Scientist: The target is a Syntrophotalea enzyme that acetylates ribosomal protein bS18. Its sequence is: MADFPSGSFTVRTMTADDLAKIVELEGRCHITPWSAQLFEEELSRAYSTIDILWQADRLVGYICFWQVCDELHILNVAVDRAFRRRGLGRVLVEHVLQHGRAGGCDRAFLEVRTGNRGAIALYDSLGFEVIGRRVKYYPDGEDALVMERKILHS

The starting binder, a 67-residue miniprotein, is: EIDLEKDIKELLGEDYRLEREVPLGLDSSIIIAKDPNNKEESVYYDKSDNILIKIDENGKKIKYLKQ

The predicted pose of the binder on its target:
């Protein structure tokens, strides 16, 4: 399990004041980025959480997830390109998996573009397994892989 | 066979309509429904058991409709 990078990074939950920064990062990270309105809609849903990874005042990444009916659903993950290959995507996903475990979730799910081999490899390394495929799921027509991880309690 | 629009109205009230279905895993989804004033409700749809579950603002189950 990857630890939080010492002294350099913090995580805190998004507020409305973060909207402009998160929309800017989203536009640089994704082929079909979420709109400002979509982020605002997530802030209005109490079962939805957006946690932001900060280096001082710099927004360097975020993760959006839902906790519903004992299921954890990862909806979006982004890490600033300048900060990639430092394990921050893993840190964000492990953070959310720990949250789901503490909240009593039995399973975690996500969708990922079939062409996003880096993200697929990351999720595989974190114990996610492909369980299905959604044809033409993304706005540009790319398929999604559906991946699942069981959350074990001891 | 489930008629989601009919069942959403039975569960939430006649003035609600299905706005969006968000797939979750292979066997479930969240239905986002709205009334004419844009008041939003969320419904967990378990496709394998044909169960609709109204969930509260914190994602907890509060009402069921089984088909």
């Amino acid at each position: 399990m990857a630890d939080f990078p010492s002294g350099s990074f913090t995580v805190r939950t998004m507020t409305a004041d973060d909207l402009a920064k998160i929309v800017e990062l989203e536009g640089r990270c994704h082929i079909t980025p979420w709109s400002a309105q979509l982020f605002e809609e997530e802030l209005s849903r109490a079962y939805s959480t957006i946690d932001i990874l900060w280096q001082a005042d710099r927004l360097v990444g975020y993760i959006c997830f839902w906790q519903v009916c004992d299921e954890l659903h990862i909806l979006n993950v982004a890490v600033d390109r300048a900060f990639r290959r430092r394990g921050l995507g893993r840190v964000l996903v492990e953070h959310v998996l720990q949250h789901g475990r503490a909240g009593g979730c039995d399973r975690a799910f996500l969708e990922v573009r079939t062409g996003n081999r880096g993200a697929i490899a990351l999720y595989d390394s974190l114990g996610f397994e492909v369980i299905g495929r959604r044809v033409k799921y993304y706005p540009d027509g790319e398929d999604a892989l559906v991946m699942e991880r069981k959350i074990l309690h001891s | 066979e489930i008629d989601l629009e009919k069942d959403i109205k039975e569960l939430l009230g006649e003035d609600y309509r299905l706005e969006r279905e968000v797939p979750l895993g292979l066997d479930s989804s969240i239905i986002i429904a709205k009334d004419p004033n844009n008041k939003e409700e969320s419904v967990y749809y378990d496709k394998s058991d044909n169960i609709l579950i109204k969930i509260d603002e914190n994602g907890k189950k509060i009402k069921y409709l089984k088909q």

Where does it sit?

Colleague: Against target strands carrying W66, V68, E71, H73 and R134, and loops carrying R45 to Y47, C69 and D70. All structures and binding effects here are computed rather than measured.

Scientist: The first step edits the binder with I to T at position 30, S to R at 42 and N to S at 58. Strand residue I30 rests on target W66 and V68, S42 hydrogen-bonds to target Y47, and loop residue N58 hardly contacts anything. Is affinity expected to increase?

Colleague: No, a large decrease is expected, with no reliable docking. Threonine may cover the hydrophobic patch poorly, or arginine may crowd Y47.

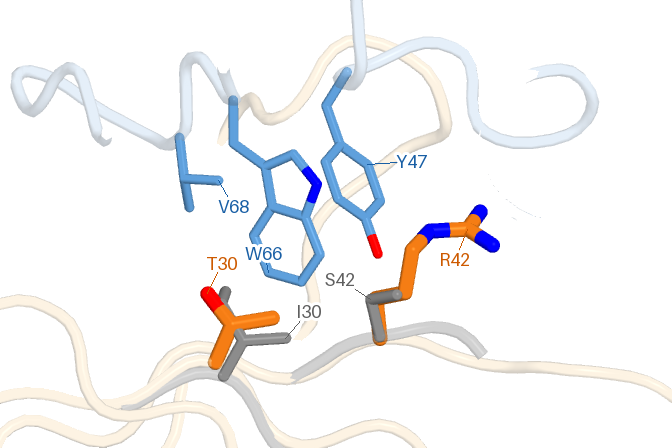
I to T at 30 and S to R at 42 near target Y47, W66 and V68, with old side chains gray, new ones orange and the target blue. Here and below, any dashes link polar atoms that lie close in one sampled model; the discussion ignores those that don't recur across predictions.

Scientist: Next, I to F at 32 and Y to F at 44, both in strands. I32 grazes target R45; Y44 lies against C69 and hydrogen-bonds to E71. Would that be expected to raise or lower binding?

Colleague: Neither; predicted binding stays about the same. F32 reaches R45 and W66, while F44 covers V68, C69 and E71 without the hydrogen bond. Either both edits matter little or they cancel.

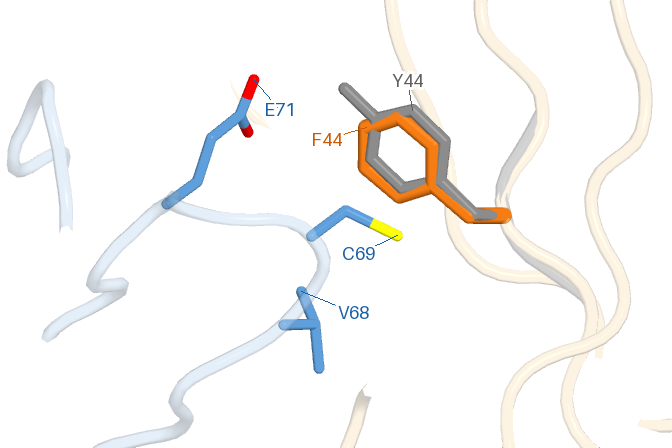
Y to F at 44, beside target V68, C69 and E71.

Scientist: Take L to Y at 26, E to W at 40 and Y to N at 44. Loop residue L26 touches target I131 and V146, strand residue E40 pairs with R45, and Y44 meets C69 and E71. Is the binder predicted to be stickier?

Colleague: No, likely far less sticky, with no dependable placement. Losing the salt bridge or the ring at 44 could explain it.

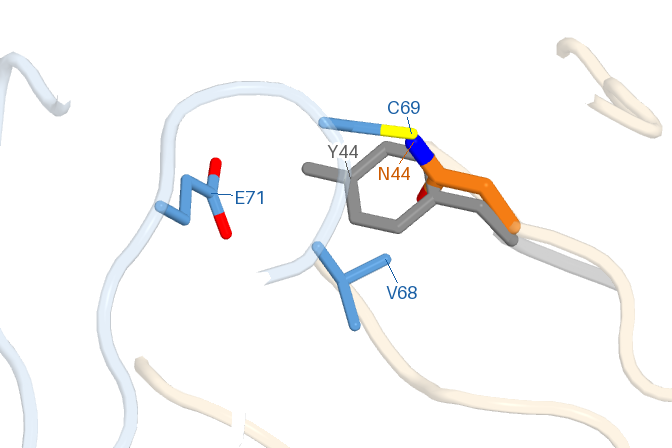
Y to N at 44, overlaid on the earlier pose, with target V68, C69 and E71.

Scientist: What about L to Y at 24, N to A at 58 and G to S at 59? Strand residue L24 sits on target W66 and H73, N58 is peripheral, and loop residue G59 bonds backbone to backbone with C69. Is modelled binding more avid or less?

Colleague: Less, the predictions suggest, and the pose is uncertain. Tyrosine may be too bulky, or the loop may need glycine's flexibility.

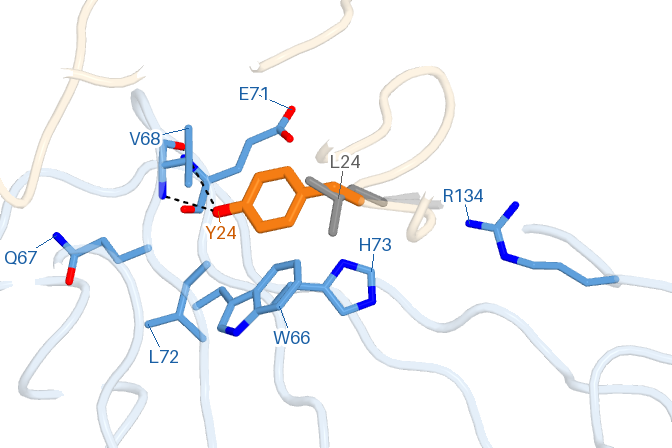
L to Y at 24, with target residues including W66 and H73.

Scientist: Then L to P at 24 and Y to R at 44, changing the contacts with target W66 and H73, and C69 and E71. Is it true that this is predicted to bind more poorly?

Colleague: Yes, as modelled, and no convincing complex emerges. Proline may distort the strand, and arginine may replace the ring poorly despite the nearby acid.

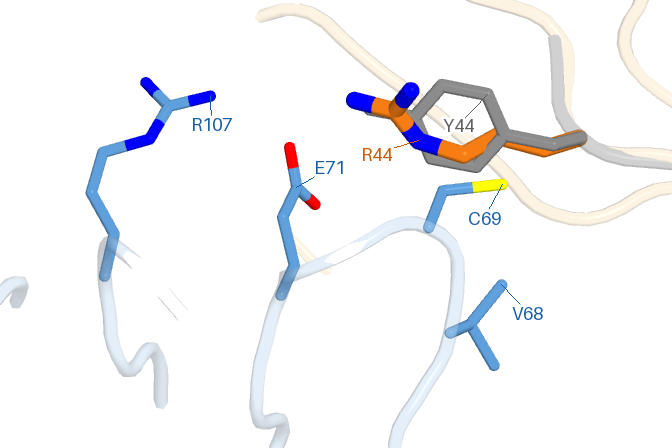
Y to R at 44, overlaid on the earlier pose, with target V68, C69, E71 and R107.

Scientist: Consider the strand edits P to G at 23 and S to F at 28. P23 leans on target R134, and S28 skims E71. Is affinity expected to increase?

Colleague: No, a decrease is expected. G23 only brushes R134, F28 gains no real contact, and binder L24 leaves W66. Proline's rigidity may hold this stretch in place.

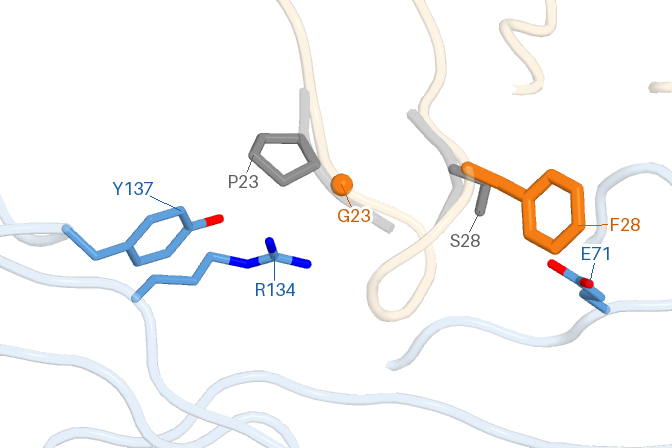
P to G at 23 and S to F at 28, with target E71, R134 and Y137.

Scientist: And V to A at 22 with S to N at 28? Strand residue V22 touches target W66, and S28 skims E71. Does predicted binding rise or fall?

Colleague: It is predicted to stay about level. Alanine still reaches W66 and asparagine remains marginal, so both positions seem somewhat tolerant.

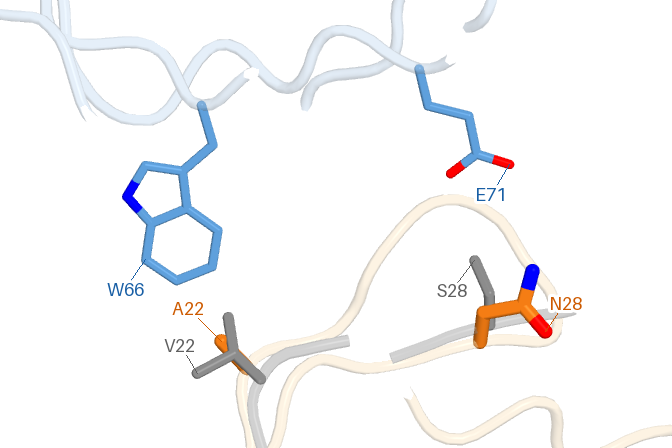
V to A at 22 and S to N at 28, with target W66 and E71.

Scientist: Now I to F at 32 with K to P at 61. I32 grazes target R45, and loop residue K61 lies against C69. Is this expected to be stickier?

Colleague: Yes, likely stickier, and this becomes the best design so far. F32 rests on R45 and W66, binder V22 leaves W66, and P61 only brushes C69. The ring may add packing and proline may stiffen the loop. F32 brought no net gain alongside F44, so the credit is unclear.

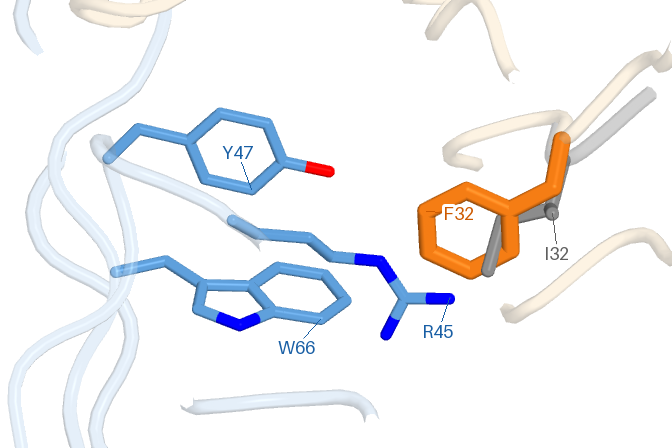
I to F at 32, with target R45, Y47 and W66.

Scientist: On that design, take S to T at 42, E to S at 57 and K to N at 60. S42 bonds to target Y47. In the loop, E57 touches A46 and bonds to Y47's backbone, while K60 grazes D70. Is computed binding more avid or less?

Colleague: Less, by prediction. T42 keeps its hydrogen bond and S57 bonds through the backbone, but packing on A46 goes, N60 loses touch, and binder I55 leaves Y47. Thinner packing may be responsible.

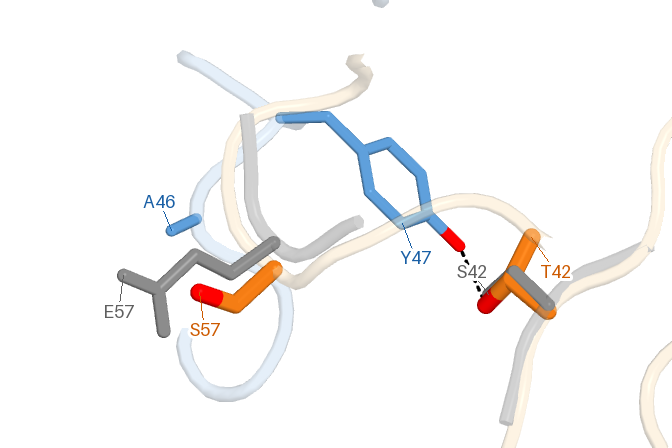
E to S at 57 and S to T at 42, with target A46 and Y47.

Scientist: Next, L to K at 26, I to M at 53 and E to D at 57. L26 touches target I131, strand residue I53 skims C69, and E57 meets A46 and Y47. Am I right that this is expected to bind more poorly?

Colleague: No, it is predicted to bind more strongly, and all three edits carry forward. D57 stays on A46 without the Y47 bond, K26 and M53 make only glancing contact, and binder P61 settles onto C69. These contacts don't clearly explain the gain.

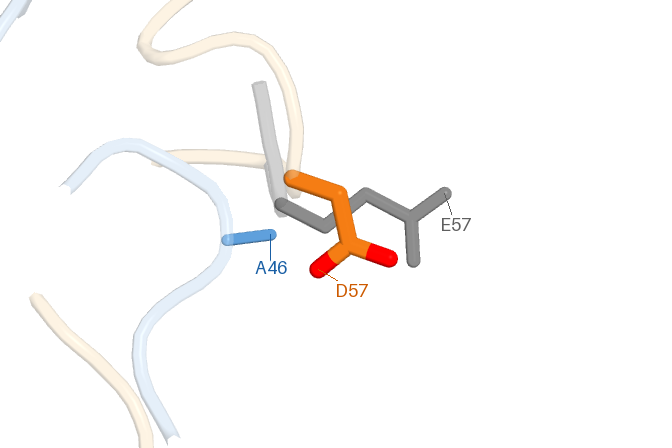
E to D at 57, beside target A46.

Scientist: What of Y to E at 44 and D to V at 57? Y44 covers target V68, C69 and E71, and D57 touches A46. Is higher affinity expected?

Colleague: No, a steep drop is expected, without a trustworthy pose. Glutamate removes the ring and may repel E71, though valine could also disturb the loop.

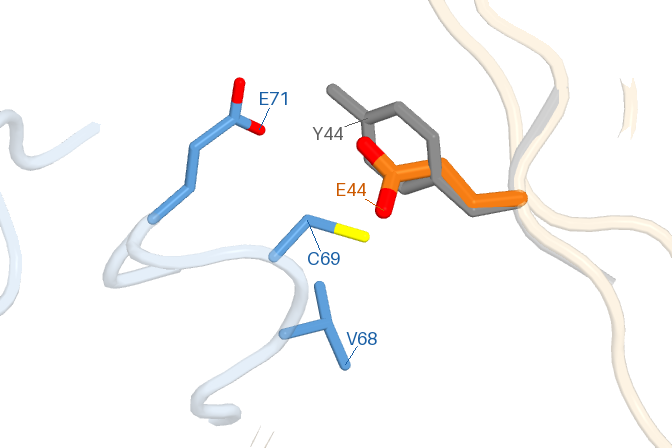
Y to E at 44, overlaid on the earlier pose, with target V68, C69 and E71.

Scientist: Then I to V at 8 and E to K at 10, in the helix, where neither residue steadily touches the target. Are they predicted to raise or lower binding?

Colleague: A rise is predicted, making this the best design so far. Neither new residue makes steady contact, although binder M53 now rests on C69. Any effect is presumably indirect, through fold or charge.

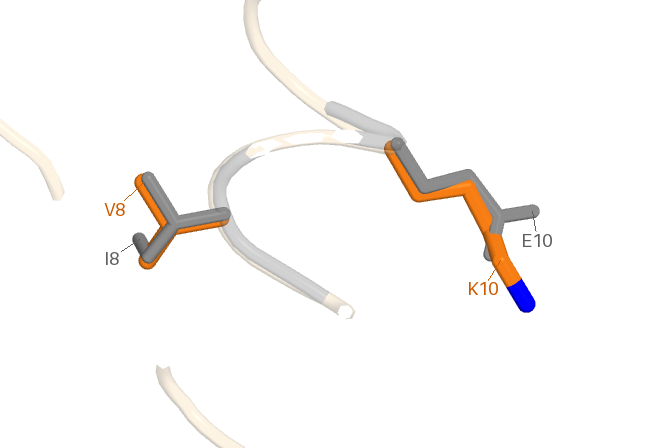
I to V at 8 and E to K at 10, with no target residue close enough to draw.

Scientist: Take R to H at 20 and P to E at 23. Strand residue R20 pairs with target E41, though near the like-charged R45; P23 lies on R134 and Y137. Is the modelled binder stickier?

Colleague: No, likely much less sticky, with no reliable docking. Histidine probably cannot keep the salt bridge, and proline's shape may matter more than an acid near R134.

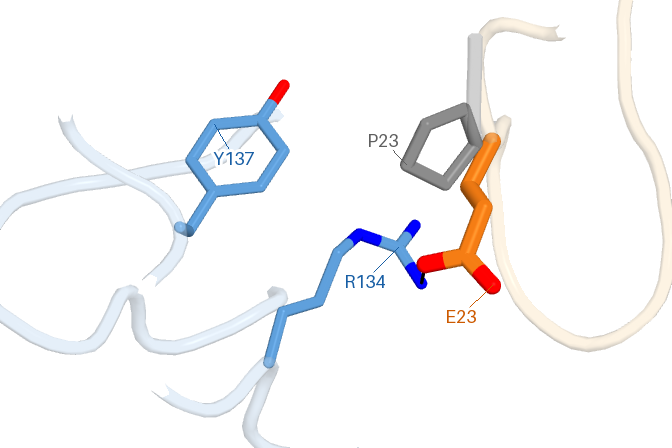
P to E at 23, with target R134 and Y137.

Scientist: How about S to H at 42 and D to E at 57? S42 bonds to target Y47, and D57 now meets both A46 and Y47's backbone. Is it expected to bind more or less avidly?

Colleague: Less, as computed. Those contacts survive and H42 reaches R45, but binder E40 loses its bridge to R45 and M53 leaves C69. Histidine may crowd the charge pair.

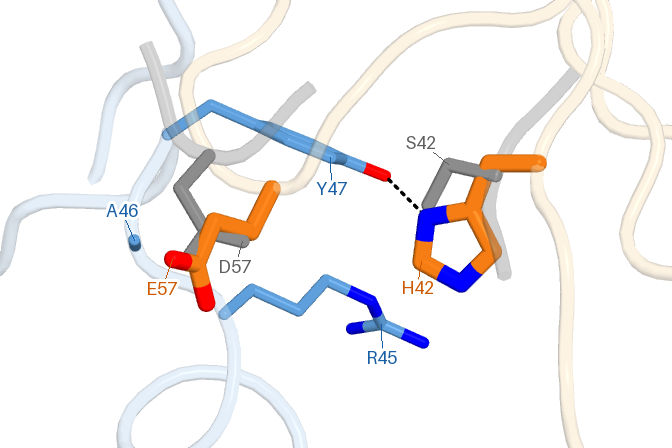
D to E at 57 and S to H at 42, with target R45, A46 and Y47.

Scientist: Now L to I at 24 and I to R at 30. L24 sits on target W66 and H73, and I30 on Y47 and W66. Is it true that this binds more poorly, as modelled?

Colleague: Yes, far more poorly in the predictions, with no settled placement. Burying a charge at 30 is probably costly, and isoleucine's branching may fit badly at 24.

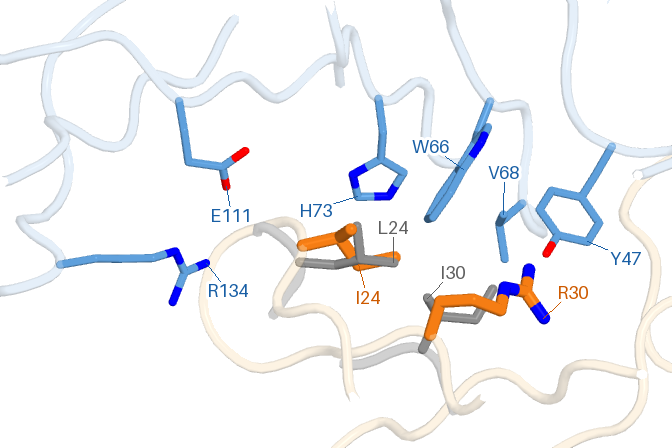
L to I at 24 and I to R at 30, with target residues including Y47, W66 and H73.

Scientist: Consider R to K at 20, the partner of target E41, and L to F at 24, over W66 and H73. Does predicted affinity increase?

Colleague: No, a large decrease is expected. K20 loses the salt bridge. F24 spreads onto V68 and E71, while binder Y44 loses E71 and I30 leaves Y47. The larger ring may displace useful contacts.

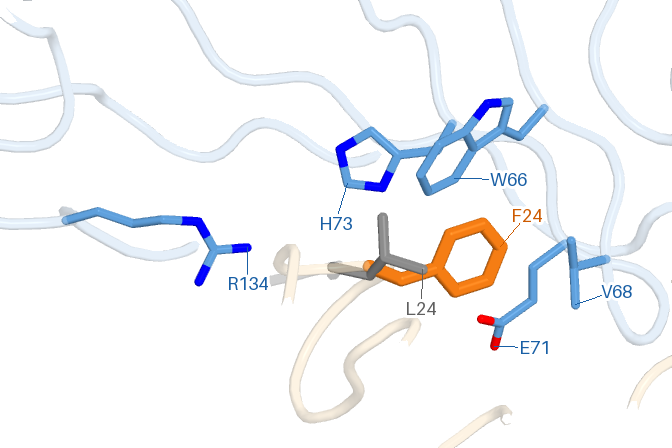
L to F at 24, with target W66, V68, E71, H73 and R134.

Scientist: And I to F at 30 with I to Q at 55? I30 rests on target Y47 and W66; strand residue I55 skims Y47, V68 and C69. Is binding expected to rise or fall?

Colleague: It is predicted to fall sharply, and the pose is uncertain. Phenylalanine may overfill the space, or glutamine may be too polar there.

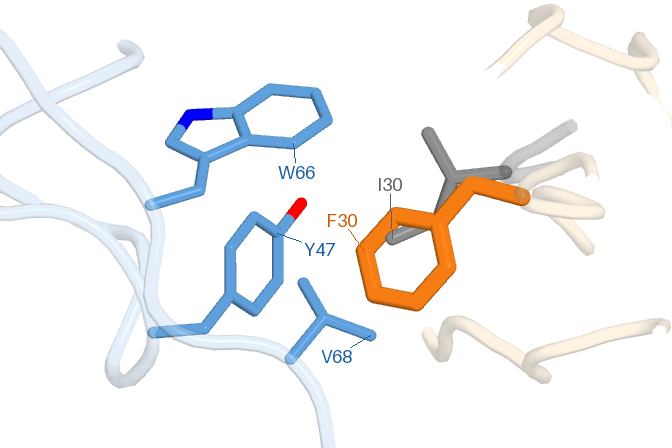
I to F at 30, with target Y47, W66 and V68.

Scientist: Next, E to Q at 40 and K to H at 60. E40 forms a salt bridge with target R45, and K60 now forms one with D70. Is this predicted to be stickier?

Colleague: No, likely far less sticky. Q40 merely brushes R45 and H60 loses contact, suggesting that charge matters at one or both positions.

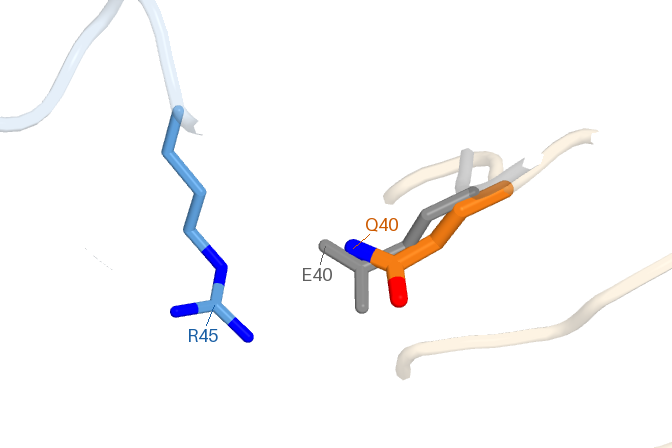
E to Q at 40, beside target R45.

Scientist: Then D to E at 57 and P to Q at 61. D57 meets target A46 and Y47, and P61 rests on C69. Is modelled binding more avid or less?

Colleague: Much less, by prediction. Both new residues only graze the target, and binder K60 loses its bridge to D70. E57 kept its contacts in other variants, so losing proline may be what loosens the loop.

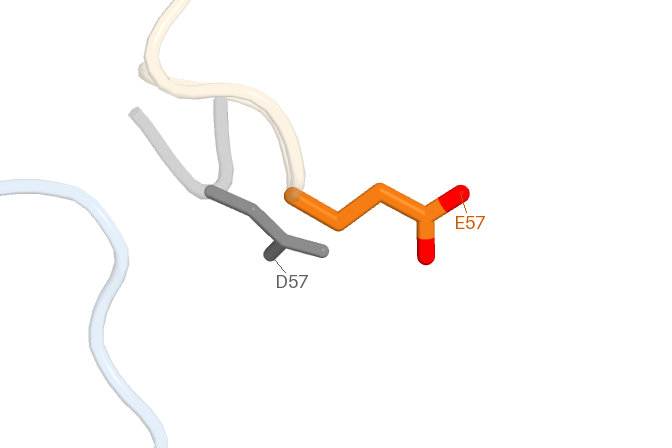
D to E at 57, with the old binder overlaid on the new pose and no target residue close enough to draw.

Scientist: Which design is best overall?

Colleague: The one carrying V8, K10, K26, F32, M53, D57 and P61. It is predicted to bind far better than the start, with a confidently modelled interface. Its sequence is: EIDLEKDVKKLLGEDYRLEREVPLGKDSSIIFAKDPNNKEESVYYDKSDNILMKIDDNGKPIKYLKQ

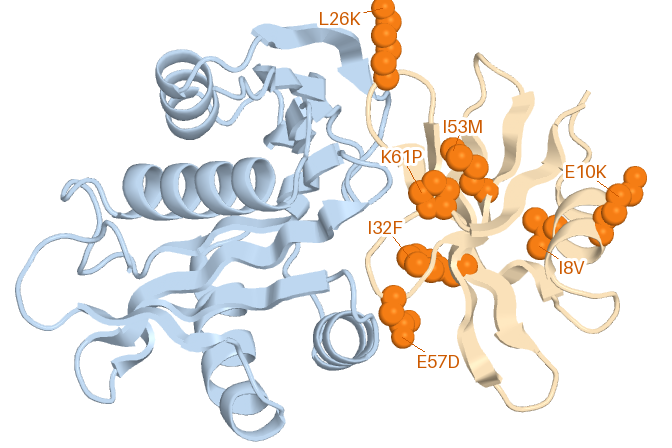
The final complex, target pale blue and binder pale orange, with side chains changed from the start as orange spheres.

Scientist: What does this target want from a binder?

Colleague: The edits came in groups, so individual roles are inferred. The predictions favor hydrophobic cover around target W66 from binder L24, I30 and F32, an aromatic ring at 44 over V68, C69 and E71, and a small hydrogen-bonding residue at 42 against Y47. Around these, they favor binder R20, E40 and K60 pairing with target E41, R45 and D70. They also favor proline at 23 against R134 and Y137, and a loop with D57, G59 and P61 following Y47 and C69. They disfavor extra bulk at 24, 30 or 42, polar or charged replacements at 30 or 44, and weakening the salt bridges.